Variants of a minibinder against an AraC effector-binding domain protein

The target is a bacterial AraC effector-binding domain-containing protein.

Target sequence: MIIKIHFREKIVQPKIIESKPITLVGMSFYGDPFDTHAGWDEDNQIGLLWKRLFAFLQKDAVFSSLSQSSAWYEVHIHSEETQAKGLFEVFVGVIIELERVTDLPSQLLVKNLPASQYAIFTFKGEEINSDWEKILEAWMSESDYQSAGTYNFQYYDDRFKGLDRINESVLDVYIPIKKKSD

Starting binder sequence: GEAEERLAIELQLQSFRLILSRVQAQYRRNMAAGRVGSEADRRLNRKIRRRIRRLEAQIRHLQGLL

Predicted structure:
């Protein structure tokens, strides 16, 4: 027997927070990470970025210490050039207190994210492979919120156990938001 | 070490999946808005399709390393 229930398509609900400015330290790439001259399996710019960051971790005690006490942030930053030319920035790094910026090795860059409200979408298990843009669009269109910026970031902490242990893994995606005005 | 190399591959793979989702949404929006006829539209859509193809190839490659 099929029980007929009133269906409303469930829209994934994010957690909404207020955040102070976030200062990150790390490494960055700007361009089209997929417009390469090399073959299919050589280093792409995002892969090179993570490899550089991990290699630096092994060589620098300050960064190693910071990374042990922090989650990993991957920030995607878009502009008019993203729409027109496919160019954007990827920044990877860890959080740092602003007053410690002058103590950093010269190889590291600083990224400042403004104070903002964020919608935090938490993906667990197989949800990590979801079409997150569809999920974001579905929620945003039904909400009182709109995008507050041209960036988003992935937040990786100890809950991300790896893709071979995806059923034990959690990943957060942060979207800057503001209330719709008018 | 070996654990760090595996983690780097997993992070790249997750990053590419999220970027692929975004690029596919852009393509869907272009199609829905009828942005298909002008030379500028066609040039942009060709670039988007190339990016989708490259993302899919990179995802397959990274999956094969795990």

All structures and outcomes here come from computation rather than measurement, so they are plausible but untested predictions.

1. Q: Binder His61, on the second helix, has no steady contact with the target. Compared with the starting design, our parent sequence, does His61Arg improve predicted binding?

A: No, predicted binding is on a par. The arginine only grazes target Asn44, probably too lightly to matter, and the edit is not kept.

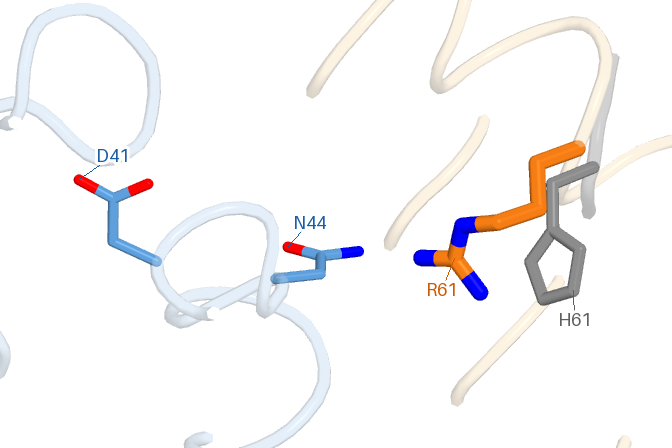
His61Arg near target Asp41 and Asn44, with the old side chain gray, the new one orange and target residues blue. Only one of the repeated predictions is pictured each time, with dashes for its possible hydrogen bonds; the discussion ignores those that don't recur across predictions.

2. Q: Binder Ser21, on the first helix, hydrogen-bonds to target Asp131 and the backbone of Glu133. What does Ser21Ala do to the interaction?

A: Nothing notable; the modelled interaction holds. Alanine rests against target Glu133, while binder Arg51 gains a hydrogen bond to the backbone of target Lys85. The serine's bonds seem dispensable, but the parent sequence stays as it is.

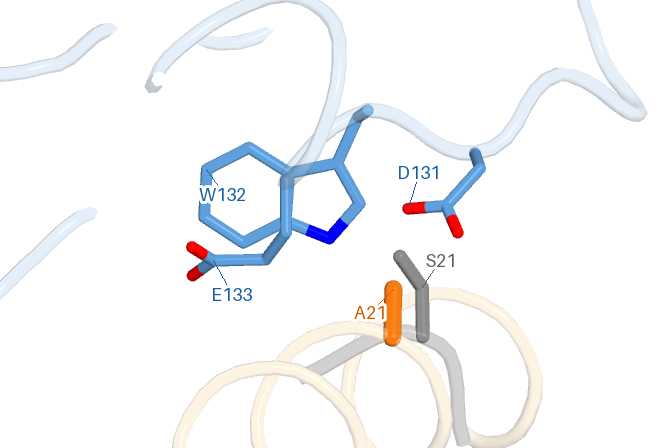
Ser21Ala beside target Asp131, Trp132 and Glu133.

3. Q: Binder Ile19, on the first helix, nestles against target Phe34, His76 and Phe88. Is the binder improved by Ile19Gln?

A: It appears not; predicted binding worsens sharply. No reliable bound arrangement emerges, but a polar amide is probably a poor substitute for a branched hydrocarbon among these rings. Ile19 stays.

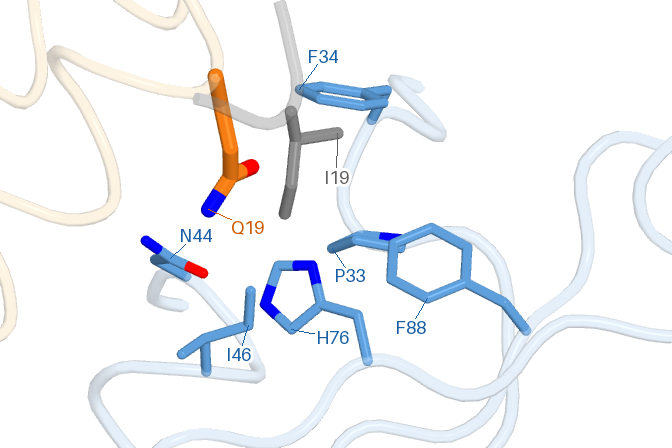
Ile19Gln among target Phe34, Ile46, His76 and Phe88.

4. Q: Binder Ser15, on the first helix, hydrogen-bonds to target Glu74. Binder Arg54, on the second, bonds to the backbone of target Phe34 and forms a salt bridge with Asp35. How does Ser15Asp+Arg54Val bind compared with the parent sequence?

A: It is predicted to bind far more weakly, and its placement is uncertain. Aspartate may repel target Glu74, and valine cannot supply the arginine's polar bonds. Either edit could be responsible, and both are dropped.

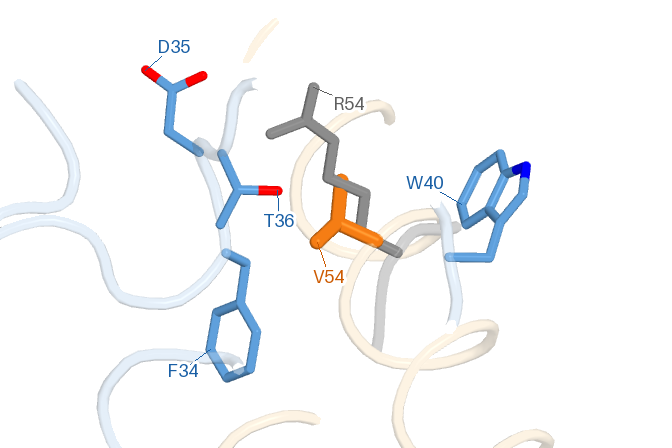
Arg54Val, with the variant laid onto the parent sequence's pose, near target Phe34, Asp35 and Trp40.

5. Q: Binder Leu7, on the first helix, touches target Phe54, while binder Arg51, on the second, pairs with target Asp32. Should Leu7Phe+Arg51Pro be considered a downgrade?

A: Yes, a large predicted downgrade, with no trustworthy structure of the complex. Proline cannot form the salt bridge and tends to break helices, while phenylalanine might crowd its neighbours. Their effects cannot be separated, and neither is kept.

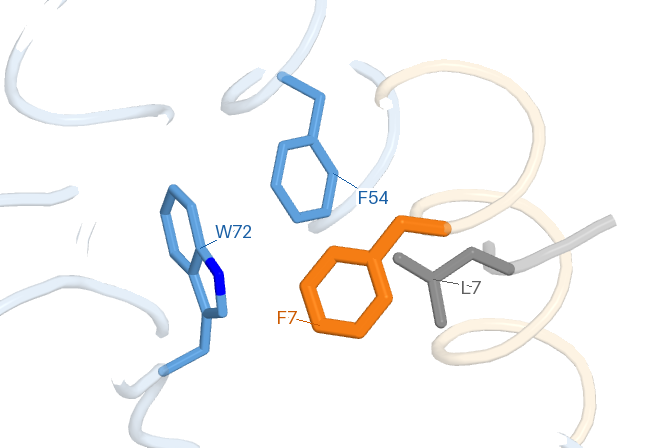
Leu7Phe beside target Phe54 and Trp72.

6. Q: Binder Gln12, on the first helix, lies against target Gly47. Does the Gln12Arg version have improved binding?

A: No, predicted binding declines, and Gln12 stays. The pose is too uncertain to explain why, though a long, positive side chain may fit poorly so close to the target's backbone and its Lys51.

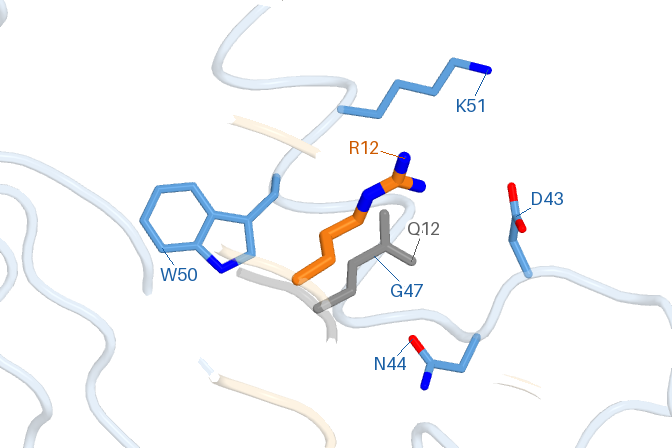
Gln12Arg near target Asn44, Gly47, Trp50 and Lys51.

7. Q: On the binder's first helix, Arg6 forms a salt bridge with target Asp164, and Arg28 forms one with target Asp131 while touching the like-charged Lys134. What does Arg6Asn+Arg28Lys do to the interaction?

A: It loosens the predicted interaction, leaving the new contacts unclear. Asparagine gives up a charge and lysine has a shorter reach, so either bridge might suffer. Both edits are set aside.

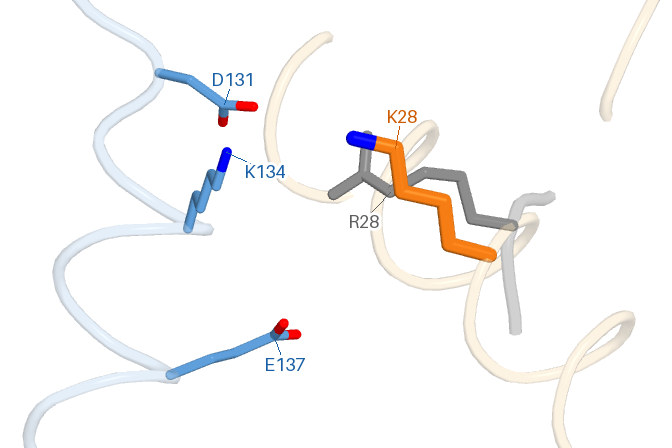
Arg28Lys near target Asp131, Lys134 and Glu137.

8. Q: Binder Ile19 still sits against target Phe34, His76 and Phe88. Is the binder improved by Ile19Met?

A: It appears not; computed binding is far worse, with no dependable pose, and isoleucine stays. Methionine is hydrophobic yet fails as glutamine does, which suggests that this site needs a compact, branched shape.

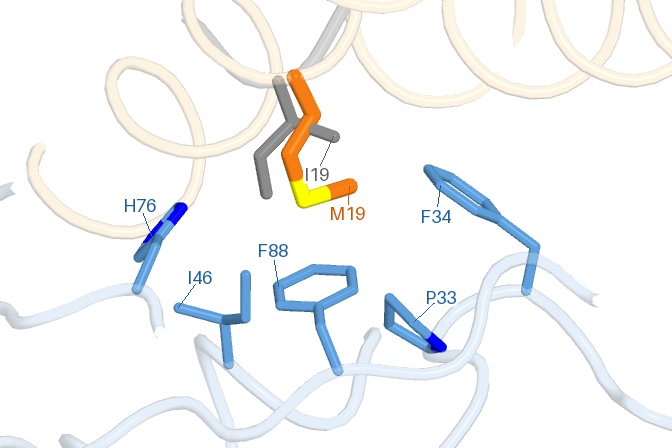
Ile19Met among target Pro33, Phe34, His76 and Phe88.

9. Q: Binder Gln14, on the first helix, hydrogen-bonds to the backbone of target Ile128 and touches Leu171. How does Gln14Ile bind compared with the parent sequence?

A: It is predicted to bind far more tightly. Isoleucine settles among target Ile128, Trp132, Phe160 and Leu163, a greasy pocket that probably rewards hydrocarbon more than one hydrogen bond. Among other shifts, binder Ser15 gains a bond to target Gln154 and binder Arg6 loses its salt bridge. Gln14Ile joins the parent sequence.

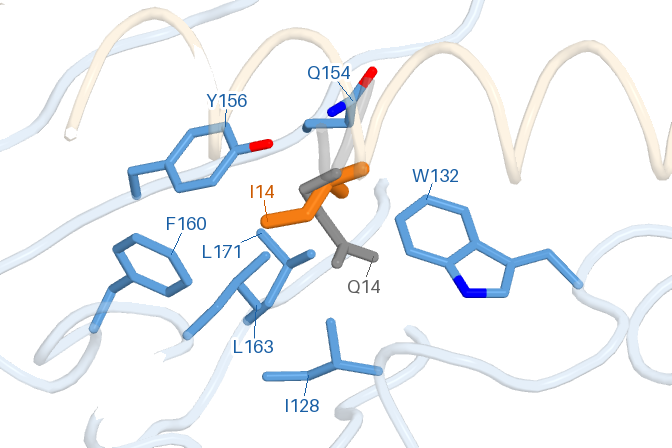
Gln14Ile among target Ile128, Trp132, Phe160 and Leu163.

10. Q: Binder Leu11, on the first helix, meets target Trp50, Phe54 and Tyr156. Should we count Leu11Val as a downgrade from the new parent sequence?

A: Yes, a predicted downgrade. Valine keeps target Trp50 and Tyr156 but loses Phe54, so it seems too short for this aromatic pocket. Binder Glu5 also loses a salt bridge with target Lys51. Leu11 is retained.

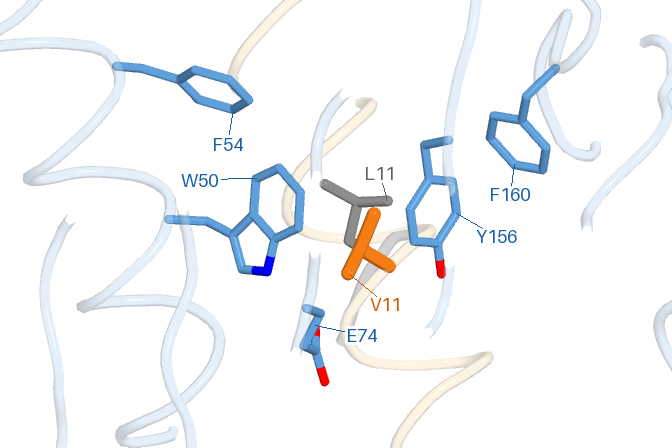
Leu11Val beside target Trp50, Phe54 and Tyr156.

11. Q: Binder Gln12 now touches target Asn44 and Gly47, hydrogen-bonding to the former and to the latter's backbone. Does Gln12Leu improve binding?

A: No, modelled binding is about level, and the edit is not adopted. Leucine lies along target Asn44, Ile46 and Gly47, perhaps making up in packing for the lost bonds. The position seems to accept a medium-sized neutral residue more readily than arginine.

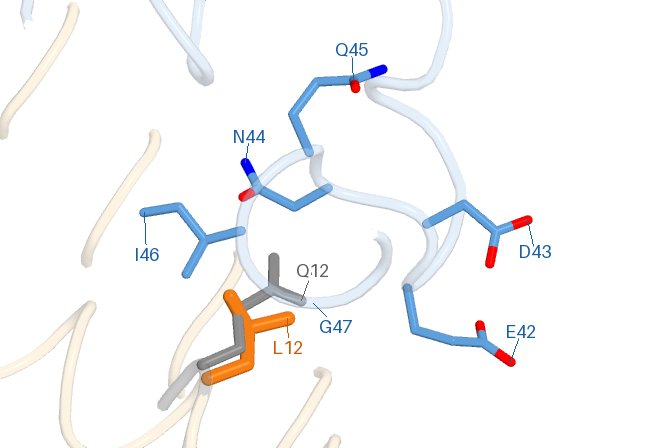
Gln12Leu alongside target Asn44, Ile46 and Gly47.

12. Q: Binder Ala8, on the first helix, touches target Gly47 and Lys51. What does Ala8Ile do to the interaction?

A: It tightens the predicted interaction. Isoleucine keeps both neighbours and reaches target Phe54, probably filling space that alanine leaves open. Elsewhere in the binder, Arg6 regains its salt bridge, Glu5 loses its own, and Ser15 bonds to target His76. Ala8Ile is carried forward.

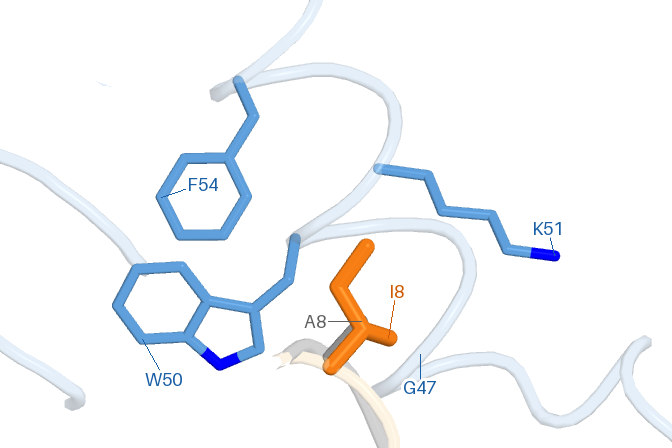
Ala8Ile against target Gly47, Trp50, Lys51 and Phe54.

13. Q: Binder Gln58, on the second helix, leans on target Trp40. Is the binder improved by Gln58Leu?

A: It appears not; predicted binding hardly changes. Leucine touches target Phe34, Trp40 and Asp41, but binder Ile19 loses contact with that same Phe34, so gain and loss may cancel. The glutamine stays.

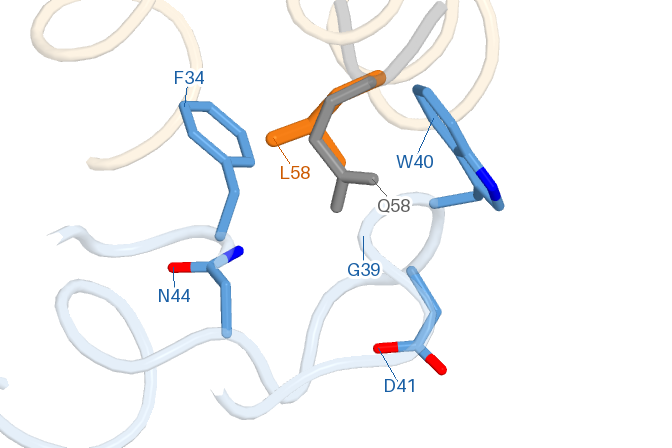
Gln58Leu near target Phe34, Trp40 and Asp41.

14. Q: On the binder's first helix, Glu5 now lacks a steady target contact, while Arg22 touches and hydrogen-bonds to target His78. How does Glu5Arg+Arg22Tyr bind compared with the parent sequence?

A: It is expected to bind more tightly. Arg5 forms a salt bridge with target Glu42, which binder Ile9 and Gln12 now also touch, and Tyr22 sets its ring against target His78, Thr82 and Phe88. Charge pairing, aromatic packing or both may account for the gain. Both edits enter the parent sequence.

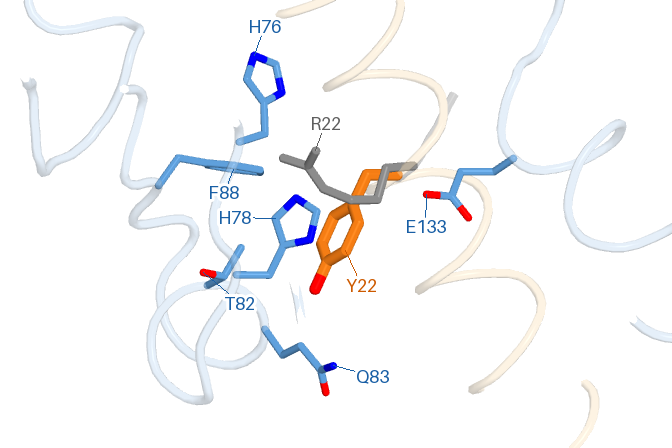
Arg22Tyr beside target His78, Thr82 and Phe88.

15. Q: Binder Leu18, on the first helix, contacts target His76, Trp132 and Gln154. Should Leu18Arg be considered a downgrade?

A: No, the prediction is essentially a lateral move. Arginine keeps those neighbours and hydrogen-bonds to target Asn152 and Gln154, but binder Ser15 and Ser21 each lose a bond. Those losses and the cost of burying a charge may offset the gains. Leu18 stays.

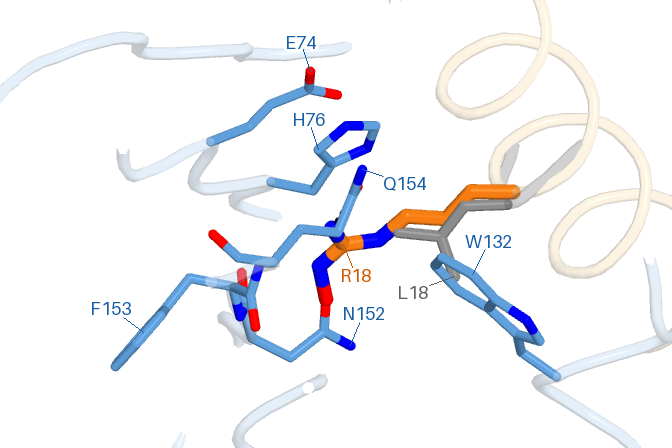
Leu18Arg among target His76, Trp132, Asn152 and Gln154.

The best design is variant 14, which carries Glu5Arg+Ala8Ile+Gln14Ile+Arg22Tyr. It is predicted to bind far better than the start, with a confidently modelled interface.

Final binder sequence: GEAERRLIIELQLISFRLILSYVQAQYRRNMAAGRVGSEADRRLNRKIRRRIRRLEAQIRHLQGLL

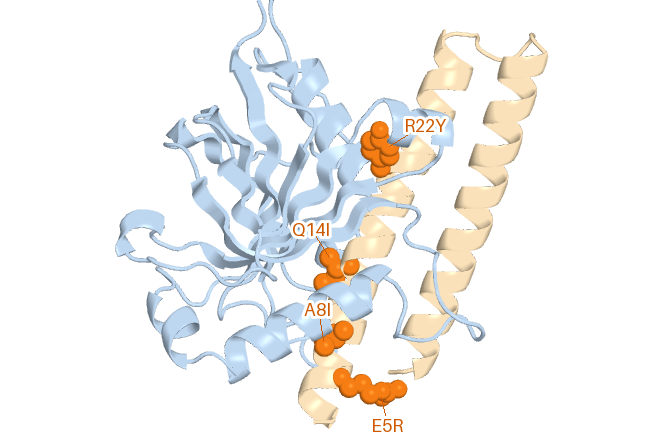
The final complex, with the target pale blue, the binder pale orange and side chains that differ from the start as orange spheres.

The predictions favor a binder whose first helix carries well-fitted hydrophobic side chains. Ile14, in the pocket around target Ile128, Phe160 and Leu163, gives the largest gain. Binder Ile8 and Leu11 are long enough to reach target Phe54, and branched Ile19 suits target His76 and Phe88. Around this core, the predictions favor binder Arg5 and Tyr22, tested only together, facing target Glu42 and His78 respectively. Extra contacts from binder positions 18, 58 and 61 bring no clear benefit.

In the binder, the predictions argue against glutamine at 14, valine at 11, arginine at 12, and glutamine or methionine at 19. They also disfavor Ser15Asp+Arg54Val, Leu7Phe+Arg51Pro and Arg6Asn+Arg28Lys, although the harmful edit within each pair remains unresolved.